# Fitting a nanobody to a charged, aromatic site

The target, a hypervirulence associated TUDOR domain-containing protein from Cheoctovirus, poses a mixed chemical problem. Its site sets aromatic rings among acidic and basic side chains, so a binder must cover the rings without burying charges unpaired. All structures and binding outcomes here are computed, not measured.

Target sequence: MSKFKVGDTVIVEASYNESRWGGRKSWEDKVARVGRKYLYLHGDGRKAFDVETGVQKTEYSGSARTVWTPEDWRASQHRKAVAEAIP

Starting nanobody: QVQLVESGGGLVQAGDSLRLSCAASGRTFSDLILGWFRQAPGKERERVASIFSGYSSADYADSVKGRFTISRDNAKRTLYLQMNTLKPEDTAVYYCAARLDEYSDYWGQGTQVTVSS

Structure prediction before any mutation:
Amino acid sequence: MSKFKVGDTVIVEASYNESRWGGRKSWEDKVARVGRKYLYLHGDGRKAFDVETGVQKTEYSGSARTVWTPEDWRASQHRKAVAEAIP
Amino acid sequence: QVQLVESGGGLVQAGDSLRLSCAASGRTFSDLILGWFRQAPGKERERVASIFSGYSSADYADSVKGRFTISRDNAKRTLYLQMNTLKPEDTAVYYCAARLDEYSDYWGQGTQVTVSS
Repeated sequence: MSKFKVGDTVIVEASYNESRWGGRKSWEDKVARVGRKYLYLHGDGRKAFDVETGVQKTEYSGSARTVWTPEDWRASQHRKAVAEAIP
Repeated sequence: QVQLVESGGGLVQAGDSLRLSCAASGRTFSDLILGWFRQAPGKERERVASIFSGYSSADYADSVKGRFTISRDNAKRTLYLQMNTLKPEDTAVYYCAARLDEYSDYWGQGTQVTVSS
């Protein structure tokens, strides 16, 4: 059973390429479709995300976005904040 | 390879509007991450607005939120910046920028915007 279901609110994390200009690094979206291997979002239904990893399928280096459940996103951000606090 | 050409700059008065255009040639336009940057004399180049690949997200510098709107027309291969309620602080050379992957950044030559008080 995928951790993502149709209608779920998710956090989309911008790709490396998108975020390295600065600015917004994440936003909310909703799951539009869930297939066997990929899920798709309402915001841009052409982008496929791996149902297991949440990582966008793409052919360009550094261009993959990542989809997170809100819970996993919060945990990821906490780990990042702790890491940045270490000298 | 991607080539970018800006247009629409000029001299205007505070409170006026301008619309900048950036014509793109080369690779598939819809895959590009696109943005507008500006550089005033003696200052570092700063991001004004960016629009991610596809249509789903735009992001703005705090100084221009609510006044500027970035948009793209994939059919015309054109990026736009609608600048409303211009202020003298918006005076700068404005650059169109594109990114496809980790190693490929493309820049236009710039268009001057001058806002007099």

Numbering runs sequentially along each chain, not by an antibody scheme. Mutations are always in the binder, and each mutant is compared with the parent sequence, the best design so far.

## 1. G54A/R99F

Gly54 grazes the target, while Arg99 in CDR3 hydrogen-bonds to target Asn17 and rests against Arg20 and Trp21. This mutant is predicted to bind more loosely. No reliable pose emerges, so neither mutation can be singled out.

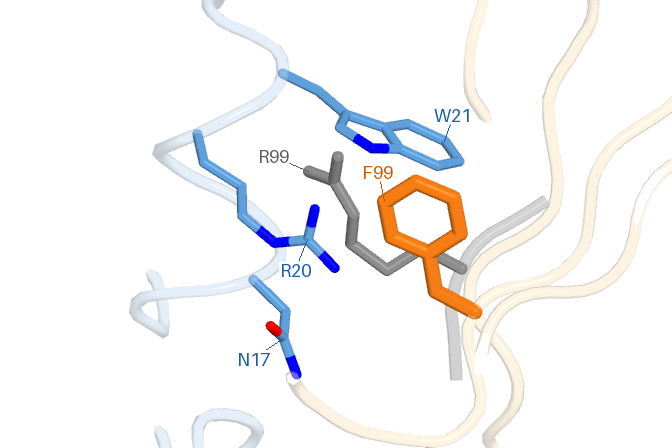
R99F beside target Asn17, Arg20 and Trp21, with the old side chain gray, the new one orange and target residues blue. Dashes in these pictures mark polar contacts in a single prediction; the text follows the consensus of the predictions, so the two can differ.

## 2. D101S/E102H

Asp101 touches target Arg20 and Tyr60, and Glu102 hydrogen-bonds to target Asn17, Arg20 and Ser61. With both replaced, the nanobody becomes a weaker predicted binder. Its placement is uncertain, perhaps because CDR3 changes shape.

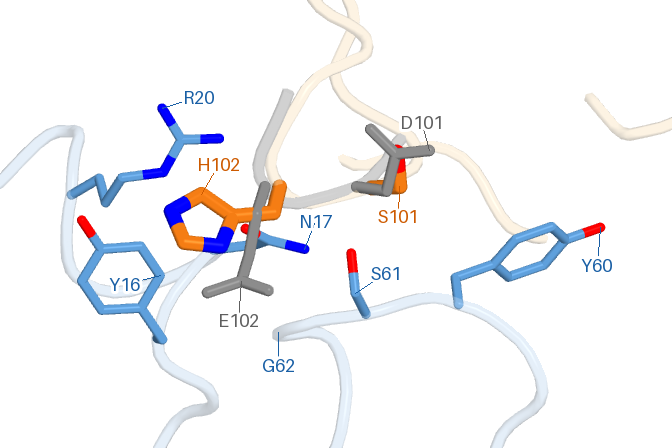
E102H and D101S near target Asn17, Arg20, Tyr60 and Ser61.

## 3. I33L/F52N/A97M

Ile33 and Ala97 touch target Trp21, while Phe52 lies against target Glu18 and Trp27. The modelled grip loosens. No dependable structure results, but losing a ring or crowding Trp21 could be responsible.

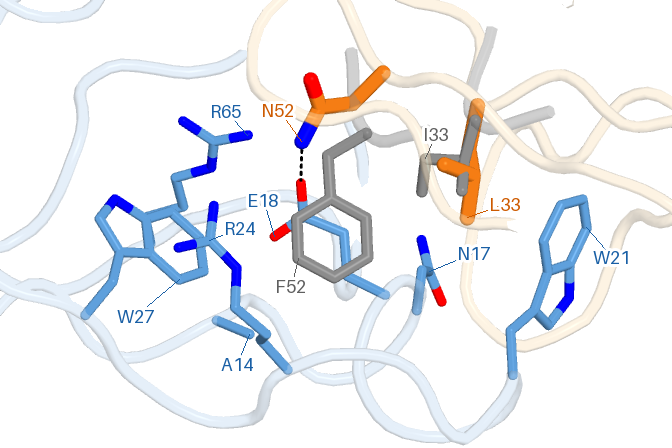
F52N and I33L near target Glu18, Trp21 and Trp27.

## 4. D31M/D59Q/R99S

Asp31, Asp59 and Arg99 hydrogen-bond to target Tyr60, Arg24 and Asn17, respectively. Computed binding is looser. The pose is unresolved, so lost polar contacts are only a possible cause.

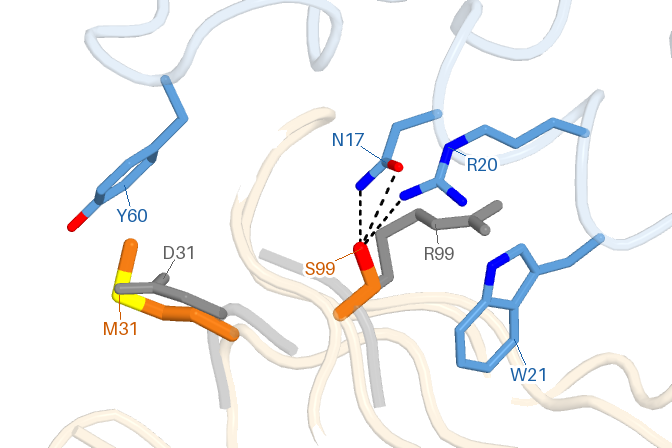
R99S and D31M with target Asn17, Arg20, Trp21 and Tyr60.

## 5. I33T/G54P

Ile33 sits against target Asn17, Glu18 and Trp21, and Gly54 skims target Asp44, Arg46 and Lys47. These mutations make a weaker binder in the model. It has no clear pose, possibly because proline restricts the CDR2 backbone.

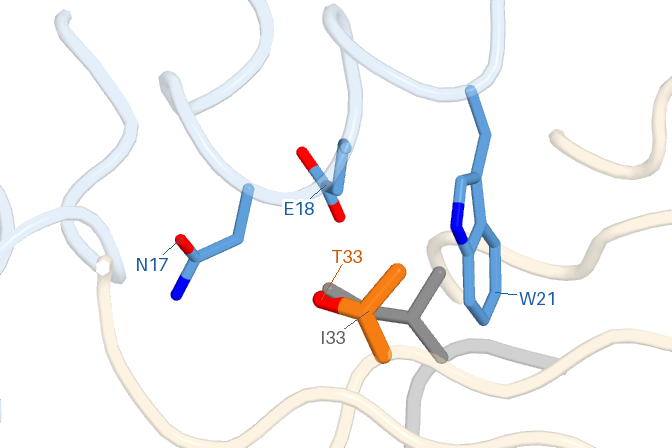
I33T beside target Asn17, Glu18 and Trp21.

## 6. G35A/S50F

Gly35 scarcely reaches target Trp21, which Ser50 already contacts. The predicted grip neither tightens nor loosens, and the parent sequence stays. Both new side chains meet Trp21, suggesting that this added bulk fits but earns little.

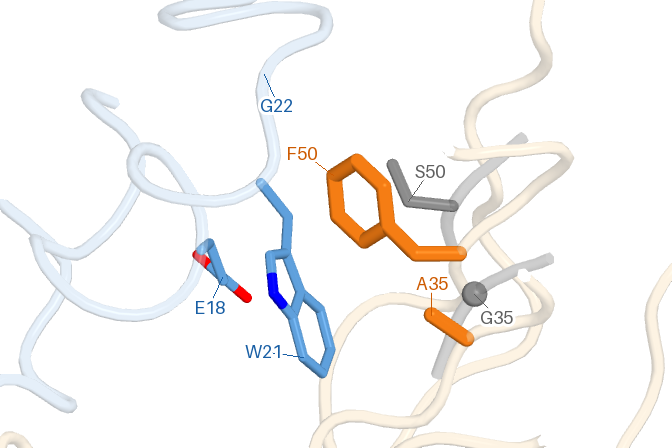
S50F and G35A with target Glu18, Trp21 and Gly22.

## 7. F52W/L100N

Phe52 contacts target Glu18 and Trp27, and Leu100 leans on target Tyr60. The mutant is expected to bind more loosely. It cannot be placed reliably; the larger ring at 52 may fit poorly.

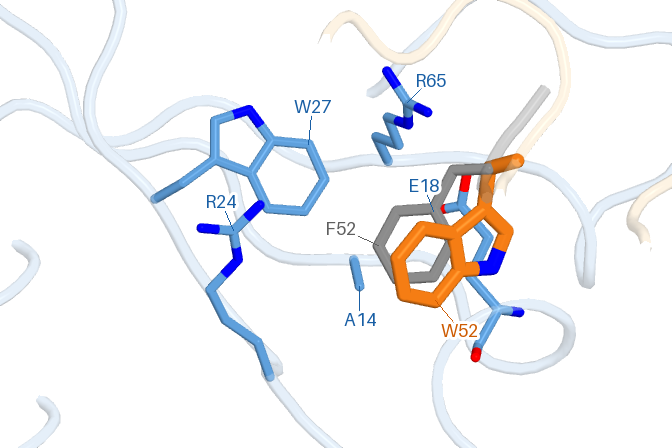
F52W near target Glu18, Arg24 and Trp27.

## 8. G35W/S56N/D59L/R99W

Gly35 and Arg99 border target Trp21, Asp59 touches target Gly23 and Arg24, and Ser56 has no lasting partner. The nanobody becomes a much weaker predicted binder. No trustworthy pose remains, and the new tryptophans plausibly overcrowd Trp21.

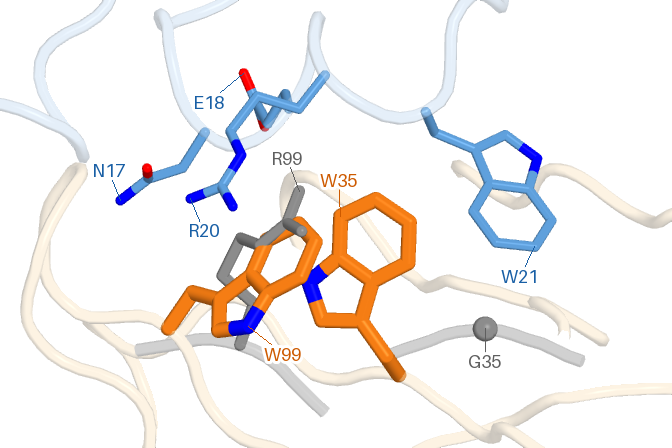
R99W and G35W around target Asn17, Glu18, Arg20 and Trp21.

## 9. I33F/F52V/D59E/E102V

Ile33 and Phe52 meet target Glu18, while Asp59 and Glu102 hydrogen-bond to target Arg24 and Ser61, respectively. The computed grip loosens. With the geometry unsettled, the cause stays open.

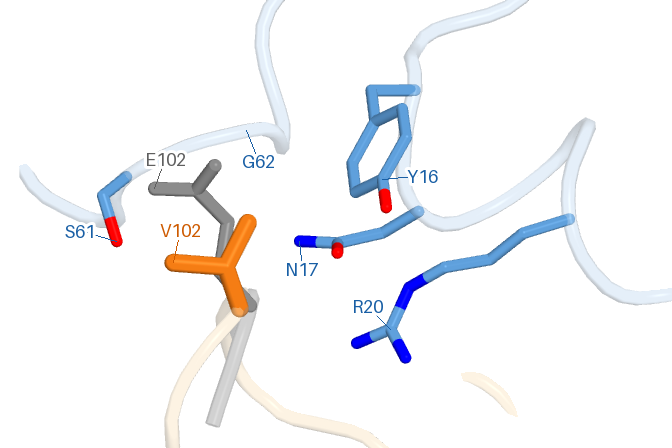
E102V near target Tyr16, Asn17, Arg20 and Ser61.

## 10. G54D/Y55S/S57T

In CDR2, Gly54 brushes target Asp44, Ser57 brushes target Arg24 and Trp27, and Tyr55 lacks a steady contact. Predicted binding roughly matches the parent sequence, which is retained. Asp54 forms a salt bridge with target Arg65, perhaps offset by repulsion from Asp44 and hydrogen bonds lost elsewhere.

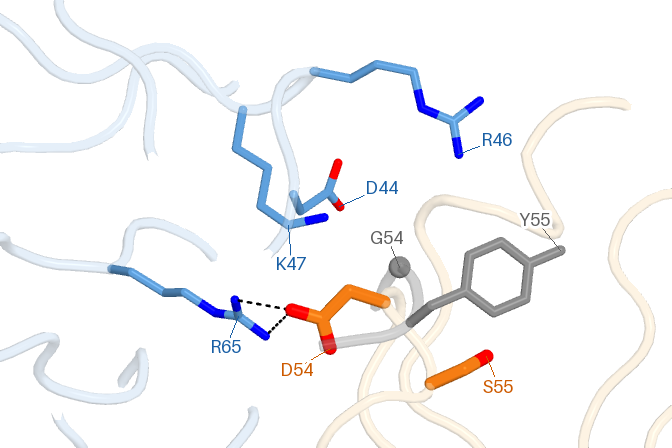
G54D and Y55S near target Asp44, Arg46, Lys47 and Arg65.

## 11. A58P/D59N/D101G

Ala58 has no stable contact, Asp59 bonds to target Arg24's backbone, and Asp101 touches target Arg20 and Tyr60. The result is a weaker modelled binder. Its pose is doubtful; proline and glycine may alter the backbone's preferred shape.

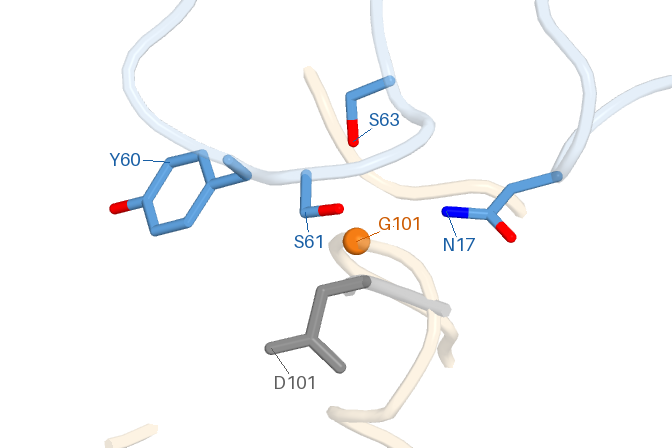
D101G with target Asn17, Tyr60, Ser61 and Ser63.

## 12. D31G/D59N/A97R

Asp31, Asp59 and Ala97 contact target Tyr60, Arg24 and Trp21, respectively. The predicted grip loosens sharply. No convincing complex emerges, but a long, charged arginine probably suits the space beside Trp21 poorly.

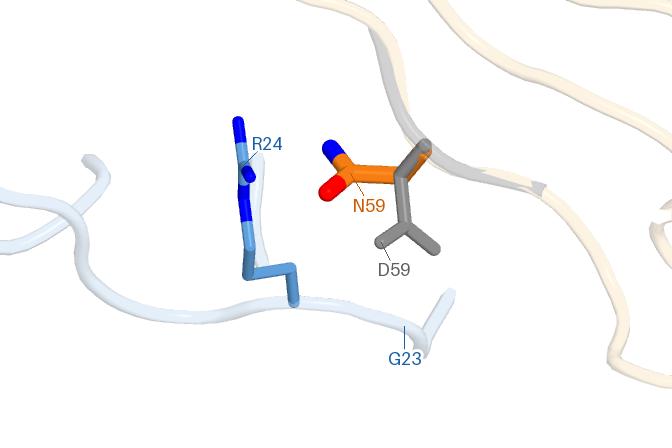
D59N near target Gly23 and Arg24, with the mutant laid onto the parent's pose.

## 13. D31Y/S57N/A58L

Asp31 hydrogen-bonds to target Tyr60, while Ser57 and Ala58 make little or no contact. This mutant binds more loosely in the prediction. Without a settled pose, contacts cannot explain why.

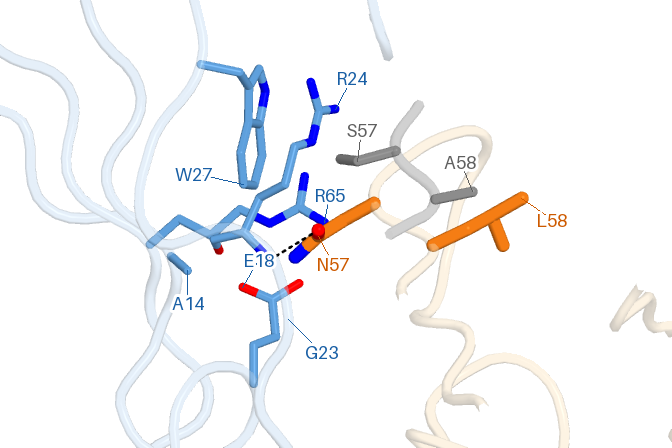
S57N and A58L near target Gly23, Arg24 and Trp27.

## 14. T28S/R99P/E102R

Thr28 has no regular partner, Arg99 lies near the similarly charged target Arg20, and Glu102 bonds to target Asn17, Arg20 and Ser61. The nanobody becomes a far tighter predicted binder and the new parent sequence.

Pro99 fits against target Asn17 and Trp21, Ser28's backbone bonds to target Tyr60, and Arg102 touches target Tyr16. Binder Ser50 gains a hydrogen bond to Trp21's backbone, and binder Phe52 now reaches that residue too. Relieving repulsion and stiffening CDR3 may help, although the mutations share the credit.

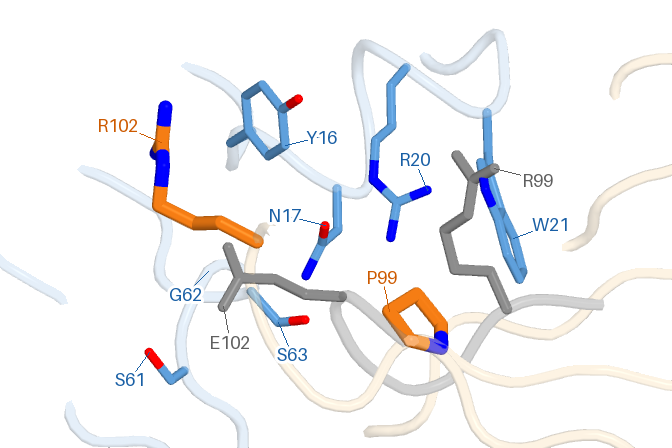
E102R and R99P with target Tyr16, Asn17, Arg20 and Trp21.

## 15. D31Y/Y55D

Asp31 now grazes target Lys47, and Tyr55 rests on target Arg24, bonding to its backbone. The mutant is computed to bind more loosely. Asp55 gains a salt bridge with Arg24, but Tyr31 finds no steady partner and binder Ser53 loses its bond to target Arg65. The losses apparently outweigh the new charge pair.

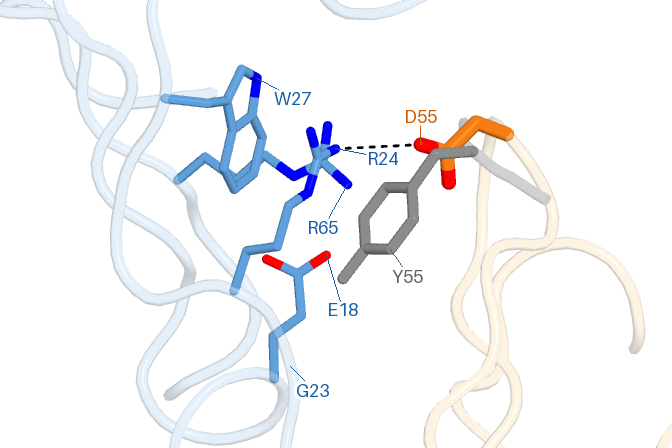
Y55D near target Arg24, Trp27 and Arg65.

## 16. S53P/S56G/A58T/L100A

Ser53 hydrogen-bonds to target Lys47 and Arg65, Leu100 skims target Tyr60, and Ser56 and Ala58 lack lasting contacts. The modelled grip tightens, and all four mutations carry forward.

Pro53 keeps the backbone bond to Arg65, while binder Tyr55 gains hydrogen bonds to target Trp27 and Asp29. The mutated residues add no contacts themselves, so the benefit may come from reshaping CDR2.

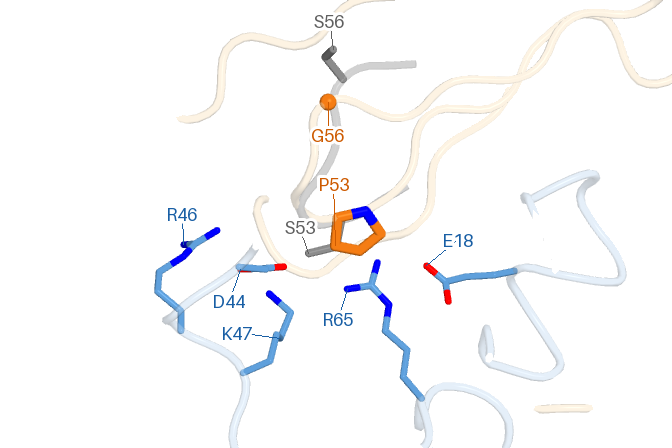
S53P and S56G near target Asp44, Lys47 and Arg65.

## 17. D31W/D101T/R102Y

Asp31 now forms a salt bridge with target Lys47, Asp101's backbone bonds to target Arg20, and Arg102 contacts target Tyr16 and Ser61. These mutations yield a weaker predicted binder.

The pose shifts: Trp31 lies against target Asp44, Lys47, Phe49 and Arg65, Tyr102 meets target Tyr60, and Thr101 makes only glancing contact. The new aromatic packing seemingly fails to repay the lost polar interactions.

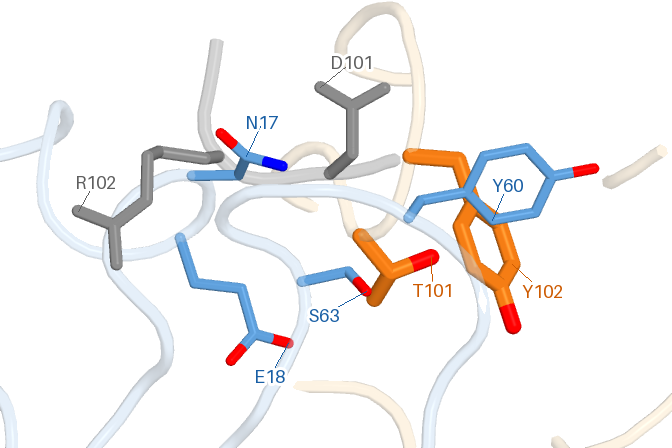
R102Y and D101T near target Asn17, Glu18, Tyr60 and Ser63, with the old binder laid onto the new pose.

## 18. I33T/Y55G

Ile33 contacts target Asn17, Glu18 and Trp21, while Tyr55 bonds to target Trp27 and Asp29. The predicted grip tightens, making this the parent sequence.

Thr33's hydroxyl suits the acidic Glu18, and the two form a hydrogen bond. Gly55 makes no steady contact, and the binder repositions, bringing its Ser28 to target Asp44. Removing tyrosine may permit that move. I33T also appears in the unsuccessful mutant 5, so accompanying changes evidently matter.

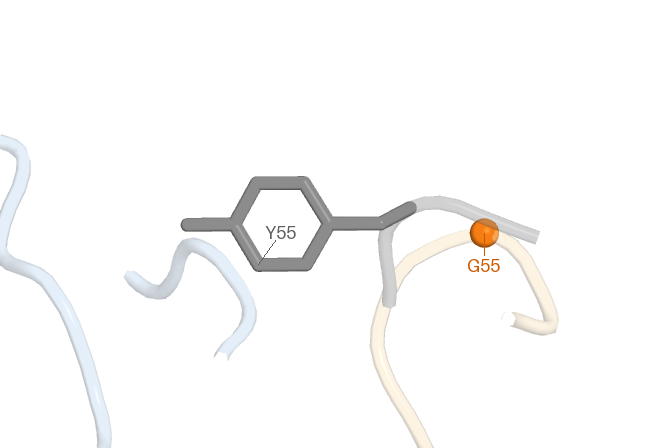
Y55G with the old binder laid onto the new pose and no target residue close enough to draw.

## 19. S57V/D59Y

Ser57 lightly touches target Lys25, and Asp59 lies against target Gly22. The mutant is predicted to bind far more loosely. No credible pose is found; tyrosine may be too bulky beside this target loop, though valine could contribute.

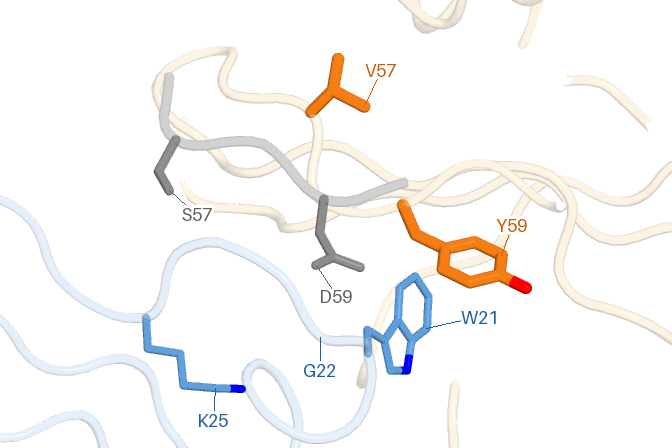
D59Y and S57V near target Trp21, Gly22 and Lys25.

## What this target wants

The best design is mutant 18, with far stronger predicted binding than the start. It carries T28S/I33T/S53P/Y55G/S56G/A58T/R99P/L100A/E102R.

Final sequence: QVQLVESGGGLVQAGDSLRLSCAASGRSFSDLTLGWFRQAPGKERERVASIFPGGGSTDYADSVKGRFTISRDNAKRTLYLQMNTLKPEDTAVYYCAAPADRYSDYWGQGTQVTVSS

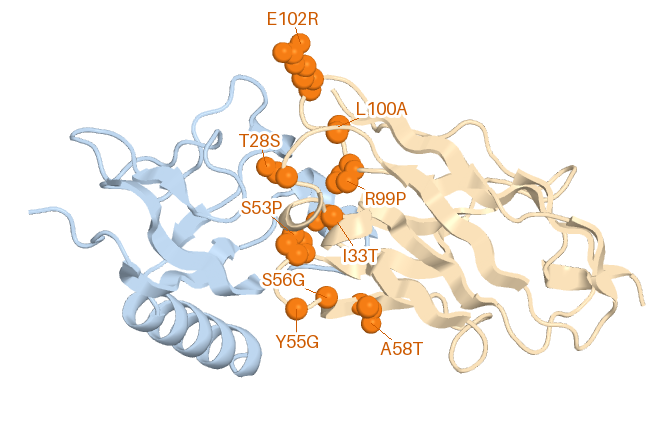
The final complex, with the target pale blue, the binder pale orange and side chains that differ from the start as orange spheres.

The predictions favor a close enclosure of target Trp21 by binder Phe37, Arg47, Ser50, Phe52, Ala97 and Pro99. Within it, they favor phenylalanine at 52, a small side chain at 97 and compact, rigid proline at 99.

Around this core, they favor matched polar partners: binder Thr33 with target Glu18, Ser28 with target Asp44, Asp105 with target Arg20, and Asp31 with target Lys47 and Arg65. Binder Pro53 covers target Trp27, with glycines following it in CDR2, while binder Arg102 and Tyr103 cover target Tyr60.

The predictions disfavor large residues at binder position 97, aromatics at 99, and replacing Asp31, Phe52, Asp59 or Asp101. Because every mutant combines mutations, these preferences remain inferences about individual positions.